A lysine on a helix near the end of the target's chain meets the starting nanobody through both side chain and backbone, offering charge and hydrogen bonds in one spot. The target is a RelE/ParE family toxin from a type II toxin-antitoxin system of Endomicrobium trichonymphae. The structures and outcomes here are computed predictions, and no effect on binding has been measured experimentally.

The target sequence is: MRIFKTKRFGKLARKASITDTALKEAAGQVENFTDLGGDVYKLRFARDGEGKSGGYRFILFFRQGDKLILKYLFSKSNRANIKDDELKEFKDDAKTMLSLTNEQIEVQKKLCYLKELL

The starting nanobody is: QVQLQESGGGLVQAGGSLRLSCAASERTYGVLAYGWFRQGPGKEREFAAAIDLLSDSTYYADSVKGRFTISRDNDKNTVYLQMNSLKPDDTAVYYCAASHKSVNEGTLGPKNFDYWGQGTQVTVSS

Here is the predicted structure of the unmutated complex.
Amino acid sequence: MRIFKTKRFGKLARKASITDTALKEAAGQVENFTDLGGDVYKLRFARDGEGKSGGYRFILFFRQGDKLILKYLFSKSNRANIKDDELKEFKDDAKTMLSLTNEQIEVQKKLCYLKELL
Amino acid sequence: QVQLQESGGGLVQAGGSLRLSCAASERTYGVLAYGWFRQGPGKEREFAAAIDLLSDSTYYADSVKGRFTISRDNDKNTVYLQMNSLKPDDTAVYYCAASHKSVNEGTLGPKNFDYWGQGTQVTVSS
């Protein structure tokens, strides 16, 4: 399975001090994904000792056996959830981004709009 | 959907320069090429310049070679057309276009582009 992060997700993850290694581990825990519909998922991510109140939520696009795209993250302390209109936009994005051809993905990587987690 | 917004048009004297900008929406995930087209008074829309994002190749109509340069700023998701040594014959509405397909010299017609901006007027006075 190929795993990617968007440029925006990468900036947010750096600000939260979340490493690519931690992202790959979290992305492998598919049983922990909450299905939001339309290939959009939410994932809880907690740093050491902060699981009750200091955690993060990832919004990701996922198609089993194909690819996973880390799209957005937020701190649970800053917002409780995403809005319905935001979710609709994420579903539209998931439809497009999960359907990209290999050539389109390589262009997105070349332009630094996506980064593959290897 | 890809949304394109041109800017930077205006009135300029012959021999002058302009730089056109084309801001693309964040939803450019599938774009493989950008182009600039132009339509002069009473004329058909014609190819001016293109850039292929897969190969980084650039293409120019013969009428603009050596005077126009297409470029891209990845961070701003913006495509530029630098127009130097402008002539009255360059007077036209300039359109930005985007394609989900890679382009080459055989595929530079307007039908090979899927999305279009609204256009920006360039007027070159004598």
């Amino acid at each position: 399975m190929r795993i990617f992060k968007t440029k925006r997700f990468g900036k947010l993850a750096r600000k939260a001090s979340i490493t690519d290694t931690a992202l790959k581990e979290a992305a492998g825990q598919v049983e922990n994904f909450t299905d939001l519909g339309g290939d959009v998922y939410k994932l809880r991510f907690a740093r050491d000792g902060e699981g009750k109140s200091g955690g993060y939520r990832f919004i990701l696009f996922f198609r089993q056996g194909d690819k996973l795209i880390l799209k957005y993250l937020f701190s649970k302390s800053n917002r409780a959830n995403i809005k319905d209109d935001e979710l609709k936009e994420f579903k539209d994005d998931a439809k497009t981004m999960l359907s990209l051809t290999n050539e389109q993905i390589e262009v997105q990587k070349k332009l630094c709009y996506l980064k593959e987690l290897l | 959907q890809v949304q394109l917004q041109e800017s930077g048009g205006g009135l300029v004297q012959a021999g002058g320069s302009l730089r056109l900008s084309c801001a693309a929406s964040e939803r450019t995930y599938g774009v493989l090429a950008y182009g600039w087209f132009r339509q002069g008074p009473g004329k058909e829309r014609e190819f001016a310049a293109a850039i292929d994002l897969l190969s980084d190749s650039t293409y120019y109509a013969d009428s603009v070679k050596g005077r126009f340069t297409i470029s891209r700023d990845n961070d701003k998701n913006t495509v530029y057309l630098q127009m130097n040594s402008l002539k009255p014959d360059d007077t036209a509405v300039y359109y930005c276009a985007a394609s989900h397909k890679s382009v080459n010299e055989g595929t530079l017609g307007p039908k090979n582009f899927d999305y279009w901006g609204q256009g920006t007027q360039v007027t070159v006075s004598s």

Residues are numbered sequentially along each chain, without an antibody numbering scheme. That lysine is the target's Lys110, which forms a salt bridge with Asp56 in the binder's CDR2 loop and hydrogen bonds with the backbone of Leu53 and Leu54. The binder's CDR1 stretches from the target's acidic Glu89 and Asp93, past Met97 and Leu100, to Gln104 and Val107, while its framework meets the target's Lys7, Leu111 and Tyr113. Each trial modifies the best design so far, called the baseline.

Trial 1 puts methionine in place of Leu32 in CDR1, and the model finds the result more likely to bind. Leucine rests against the target's Gln104 and Val107. Methionine keeps that footing and also reaches Glu103, probably because its longer, unbranched chain can follow the helix surface further. Met32 joins the baseline.

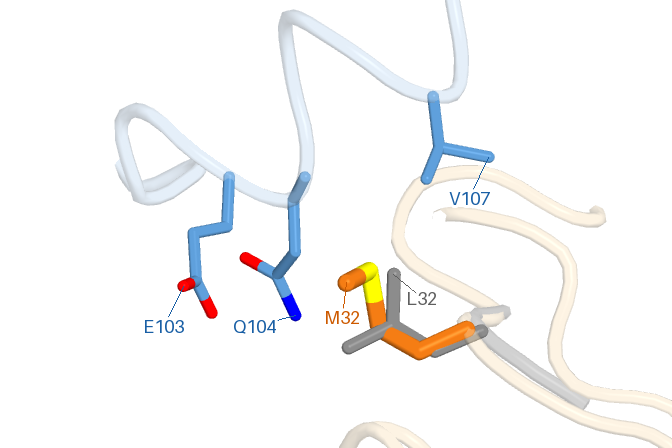
Methionine in place of Leu32 near the target's Glu103, Gln104 and Val107, with the old side chain gray, the new one orange and target residues blue. Only one of the repeated predictions is pictured each time, with dashes for its possible hydrogen bonds; a bond that most other predictions lack is treated as absent in the text.

Trial 2 tries arginine in place of Ser102 in CDR3, and the predicted chance of binding stays about level. Serine has no lasting contact with the target, whereas arginine forms a salt bridge with its Glu103. Elsewhere, the binder's Arg72 loses a hydrogen bond to the target's Tyr113, which may offset the gain. The baseline keeps serine.

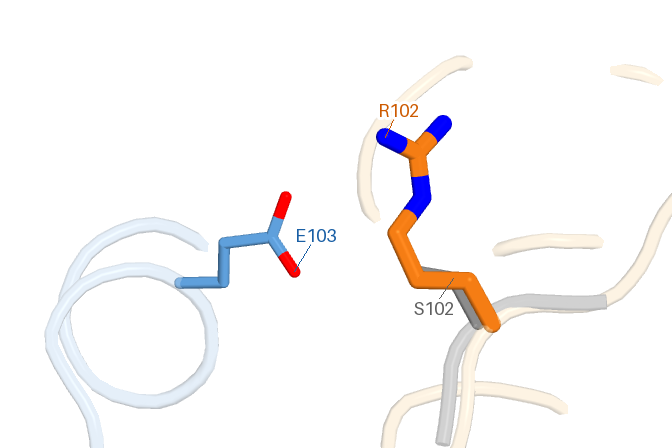
Arginine in place of Ser102, with the target's Glu103.

Trial 3 combines tyrosine in place of Arg27 in CDR1 with leucine in place of Asp56 in CDR2. By the model, this design is far less likely to bind. Arg27 pairs with the target's Glu89 and Asp93, and Asp56 with its Lys110. With both charges gone, the nanobody has no reliable placement. The lost salt bridges are a plausible cause, though their separate costs are unknown, and both substitutions are dropped.

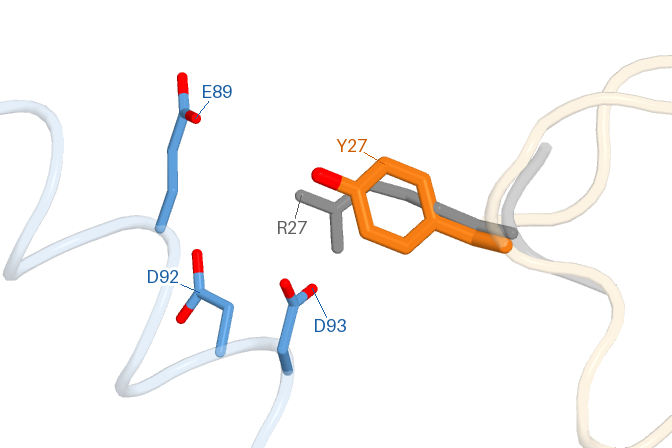
Tyrosine in place of Arg27, with the target's Glu89, Asp92 and Asp93.

In trial 4, CDR1 takes methionine in place of Tyr29 and alanine in place of Gly30, making binding less likely in the model. Tyrosine hydrogen bonds to the target's Lys71 and lies against Asp93, Thr96 and Met97. Methionine, lacking a hydroxyl, gives up that bond and settles among Met97, Leu100 and Gln108, with a backbone hydrogen bond to Gln108. Alanine preserves glycine's backbone bond to the target's Gln104, but the binder's Arg72 lets go of Tyr113. The lost polar contacts may outweigh the new packing, and the baseline stands.

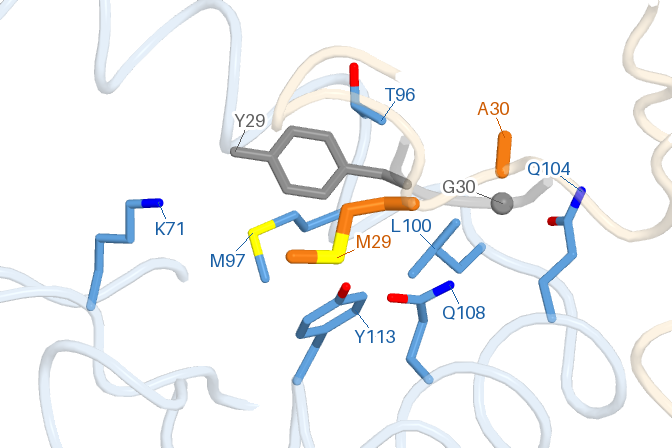
Methionine in place of Tyr29 and alanine in place of Gly30, with target residues including Lys71, Met97, Gln104 and Gln108.

With valine in place of Leu54 and glycine in place of Asp56, both in CDR2, trial 5 is predicted to be much less likely to bind. Leu54 covers the target's Glu103 and Val107 and bonds to Lys110 through its backbone. Valine is shorter, and glycine offers Lys110 no charge, so the pair may weaken packing and attraction together. The model finds no convincing arrangement of the complex, and neither substitution is kept.

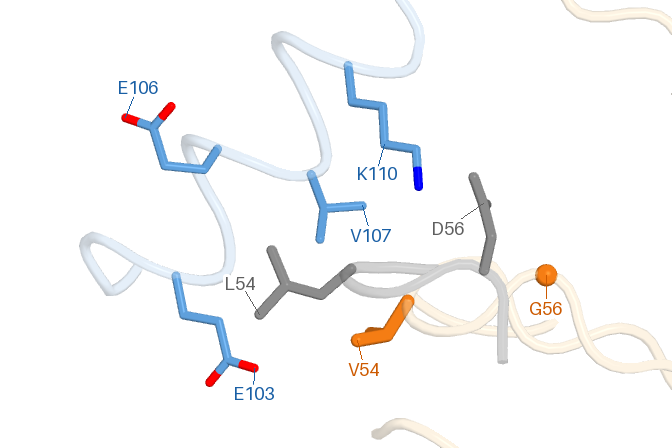
Valine in place of Leu54 and glycine in place of Asp56, with the target's Glu103, Glu106, Val107 and Lys110.

Trial 6 sets aspartate in place of Gly30 and leucine in place of Met32 in CDR1, and the modeled likelihood of binding falls steeply. Aspartate retains the backbone bond to the target's Gln104 and adds contact with Thr96, while leucine again falls short of Glu103. Undoing trial 1 presumably explains part of the drop. A negative charge may also be unwelcome on this acidic face, though the contacts do not show why. The baseline is unchanged.

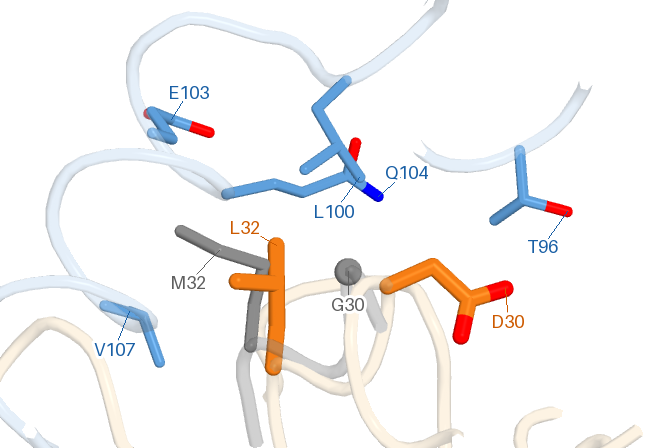
Aspartate in place of Gly30 and leucine in place of Met32, with target residues including Thr96, Glu103, Gln104 and Val107.

Trial 7 pairs tryptophan in place of Tyr29 in CDR1 with phenylalanine in place of Ser55 in CDR2, giving a design the model considers less likely to bind. Tryptophan lies against the target's Thr96 and Met97 but loses tyrosine's contacts with Lys71 and Asp93. Serine only grazes the target's Lys110, and phenylalanine finds no consistent partner. Neither ring gains new target surface here, and either could be responsible. The pair is set aside.

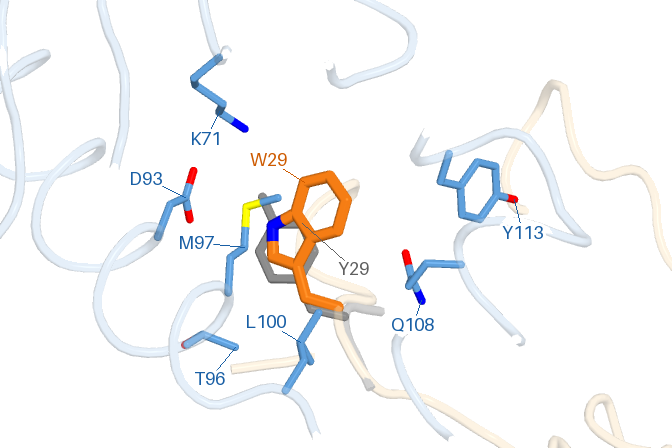
Tryptophan in place of Tyr29, with target residues including Lys71, Asp93, Thr96 and Met97.

For trial 8, arginine in place of Asp56 in CDR2 comes with arginine in place of Ser102 in CDR3. Binding becomes far less likely, by the model. The nanobody docks differently: Arg56 leaves the target's Lys110 for salt bridges with Asp92 and Asp93, also touching Glu89 and bonding to its backbone, while Arg102 hydrogen bonds to Gln108. Since Arg102 alone made little difference, the charge reversal beside Lys110 is the likelier cause. The design is discarded despite its new salt bridges.

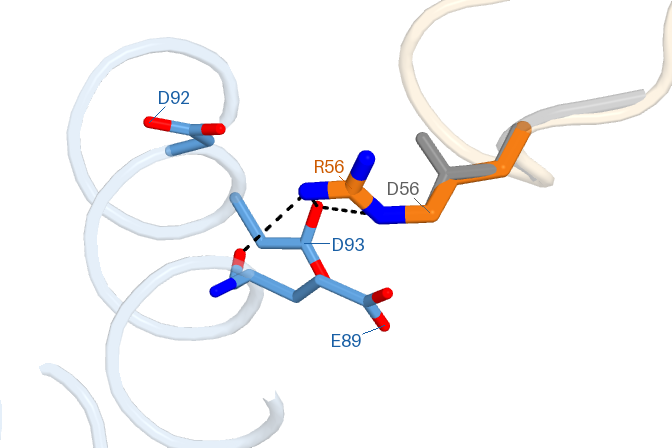
Arginine in place of Asp56, with the target's Glu89, Asp92 and Asp93 and the old binder laid onto the new pose.

Trial 9 places proline in place of Ser55 in CDR2, which leaves the design much less likely to bind in the model. Serine merely brushes the target's Lys110, yet with proline no dependable complex emerges. Proline restricts the backbone and lacks an amide hydrogen, so it may distort the turn that presents the binder's Leu53, Leu54 and Asp56 to that lysine. Serine stays.

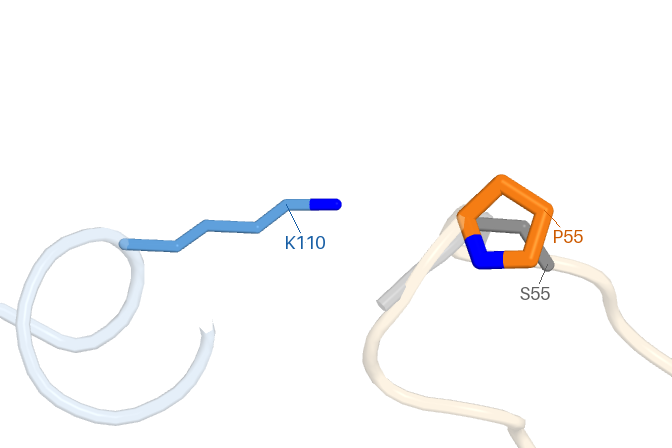
Proline in place of Ser55, with the target's Lys110.

Trial 10 gives CDR2 tryptophan in place of Leu53 and glycine in place of Asp56, and predicted binding is far less likely. Leu53 sits against the target's Val107 with its backbone bonded to Lys110, but the variant's position is too uncertain to read contacts from. The bulky ring might crowd the helix, though the missing Asp56 salt bridge could also explain the result. Neither substitution survives.

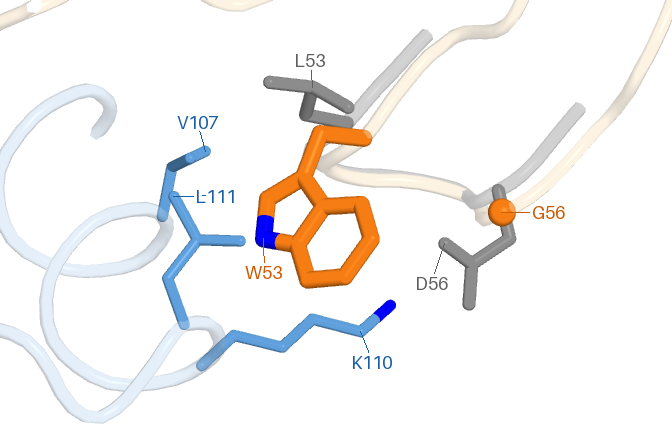
Tryptophan in place of Leu53 and glycine in place of Asp56, with the target's Val107, Lys110 and Leu111.

Trial 11 brings tryptophan in place of Tyr29 together with glutamine in place of Gly30 in CDR1. The model rates this design more likely to bind. Tryptophan gives up tyrosine's bond to the target's Lys71 but nestles among Thr6, Met97, Leu100, Gln108, Tyr113 and Leu114, its backbone bonding to Gln108. Glutamine keeps the backbone bond to Gln104 and adds packing against Thr96 and Gln104. The binder's Thr28 also gains a backbone bond to Gln108, and its Asn77 gains packing against Tyr113.

The broad ring appears well suited to this largely nonpolar patch. It did not reach as far in trial 7, so its fit seems to depend on the surrounding sequence, and neither substitution can claim the gain alone. Both enter the baseline.

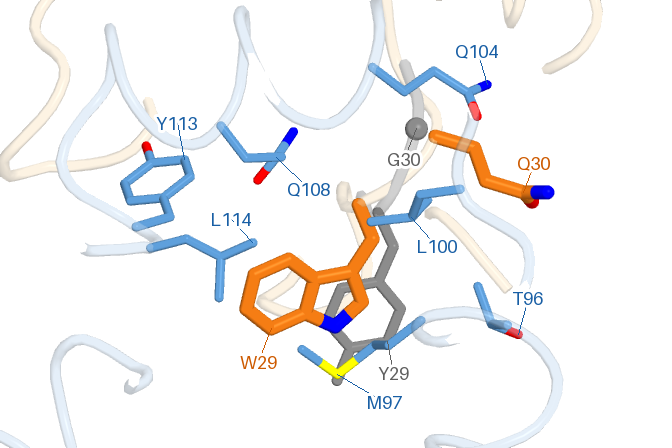
Tryptophan in place of Tyr29 and glutamine in place of Gly30, with target residues including Thr96, Met97, Gln104, Tyr113 and Leu114.

In trial 12, CDR3 receives threonine in place of His100 and arginine in place of Ser102, and the modeled chance of binding rises. Threonine, like histidine, only skims the target's Gln104. Arginine supplies the salt bridge to Glu103 that serine cannot, and the binder's Leu54 gains contact with Glu106. The same bridge brought no clear benefit in trial 2, so the difference may lie in Thr100 or the altered CDR1. The baseline adopts both substitutions.

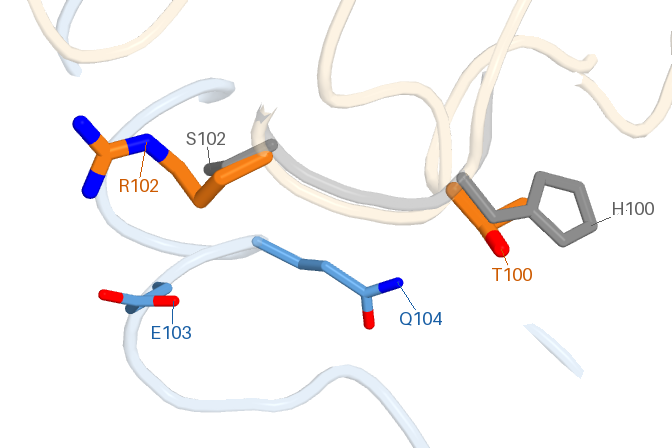
Threonine in place of His100 and arginine in place of Ser102, with the target's Glu103 and Gln104.

Trial 13 uses asparagine in place of Thr28 in CDR1 and glutamate in place of Leu53 in CDR2, a combination the model finds far less likely to bind. Thr28's backbone bond to the target's Gln108 fades to a glancing contact. Glutamate only brushes Val107, Lys110 and Leu111, and the backbones at binder positions 53 and 54 both release Lys110. Both loops appear to loosen, so the baseline remains.

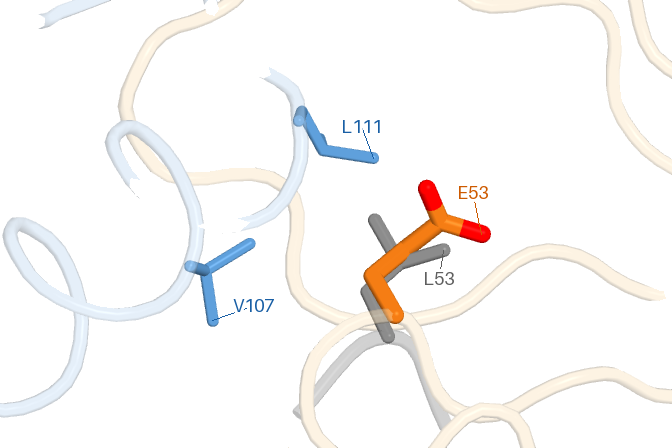
Glutamate in place of Leu53, with the target's Val107 and Leu111.

Trial 14 tests isoleucine in place of Leu54 in CDR2, and binding is predicted to be less likely. Leucine spans the target's Glu103, Glu106 and Val107, whereas isoleucine packs only against Val107, though the backbone bond to Lys110 holds. Isoleucine branches closer to the backbone, as valine does, which probably limits its reach across the helix. Leucine is retained.

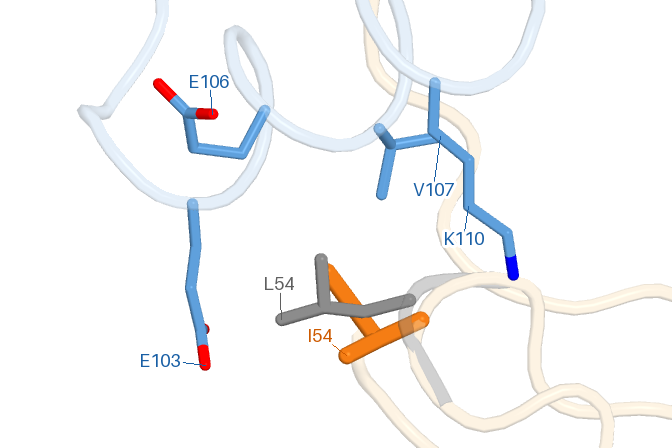
Isoleucine in place of Leu54, with the target's Glu103, Glu106, Val107 and Lys110.

Trial 15 has glutamate in place of Leu53 on its own, and the design is less likely to bind, by the model. Contact with the target's Val107 and the backbone bond to Lys110 both persist, so the contacts do not explain the decline. Holding a charge against nonpolar valine may be costly. The steeper fall in trial 13 suggests that Asn28 added a penalty there. The baseline keeps Leu53.

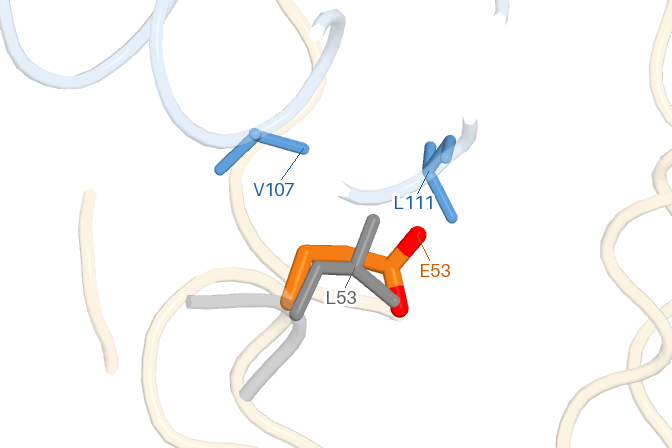
Glutamate alone in place of Leu53, with the target's Val107 and Leu111.

Trial 16 introduces histidine in place of Asp56 in CDR2, lowering the predicted likelihood of binding. The salt bridge to the target's Lys110 disappears, and histidine finds no stable contact. The binder's Leu54 now leans on the lysine, but Leu53 loses its backbone bond to it. This isolated substitution supports a role for the negative charge, consistent with every other variant lacking Asp56. Aspartate stays.

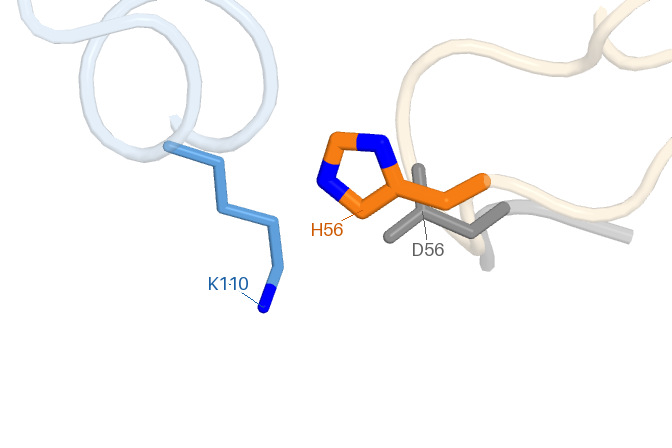
Histidine in place of Asp56, with the target's Lys110.

Trial 17 puts tyrosine in place of Trp29 and proline in place of Gln30 in CDR1. The outcome is a design far less likely to bind, according to the model. Tyrosine regains the target's Lys71 and touches Thr96, Met97 and Leu100, but misses Thr6, Tyr113 and Leu114. Proline loses glutamine's packing, although the backbone bonds to Gln104 and Gln108 remain. In the framework, Asn74 loses its backbone bond to the target's Tyr113 and Asp75 its salt bridge to Lys7, suggesting that the disturbance spreads beyond the loop. Neither substitution is adopted.

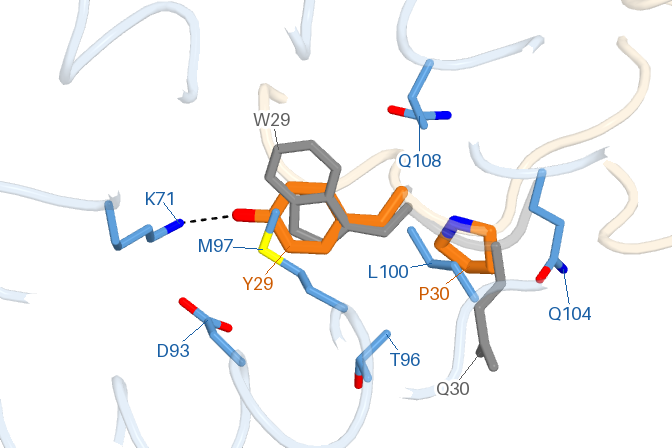
Tyrosine in place of Trp29 and proline in place of Gln30, with target residues including Lys71, Thr96, Met97, Gln104 and Gln108.

The best design overall comes from trial 12 and carries Trp29, Gln30, Met32, Thr100 and Arg102. The model is confident in its interface and finds it far more likely to bind than the starting nanobody.

Its sequence is: QVQLQESGGGLVQAGGSLRLSCAASERTWQVMAYGWFRQGPGKEREFAAAIDLLSDSTYYADSVKGRFTISRDNDKNTVYLQMNSLKPDDTAVYYCAASTKRVNEGTLGPKNFDYWGQGTQVTVSS

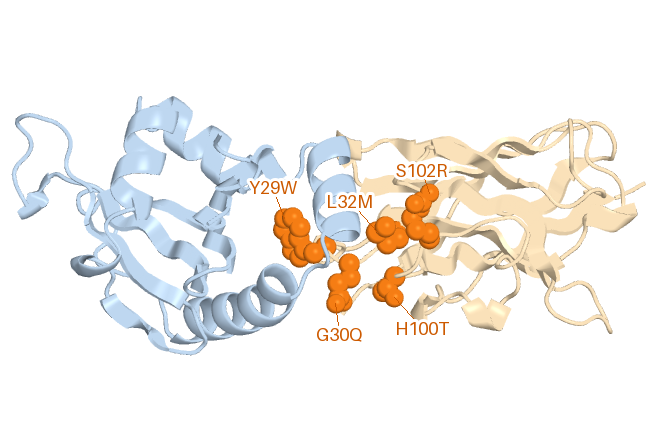
The whole final complex, with the target pale blue, the binder pale orange and side chains that differ from the start as orange spheres.

For this target, the predictions favor a binder that covers the helix around Val107 with nonpolar side chains and matches the charges beside it. That means methionine at binder position 32, leucines at 53 and 54, and aspartate at 56 facing the target's Lys110. In CDR1, they favor Trp29 together with Gln30, placing a large ring among the target's Met97, Leu100, Tyr113 and Leu114 while the loop's backbone bonds to Gln104 and Gln108. Arg102, accompanied by Thr100, meets the target's Glu103, and Arg27 meets its Asp93. The framework contributes too, with Arg72, Asn74 and Asn77 bonding to the target's Tyr113 and Asp75 pairing with its Lys7.

The predictions argue against removing or reversing the charge at binder position 56, and against glutamate at 53, isoleucine at 54 or proline at 55. Aspartate or proline at 30 and asparagine at 28 also look unfavorable, though each was tried only alongside another substitution. Above all, the modeled designs favor adding contacts while preserving the shape and charge of the loop around the target's Lys110.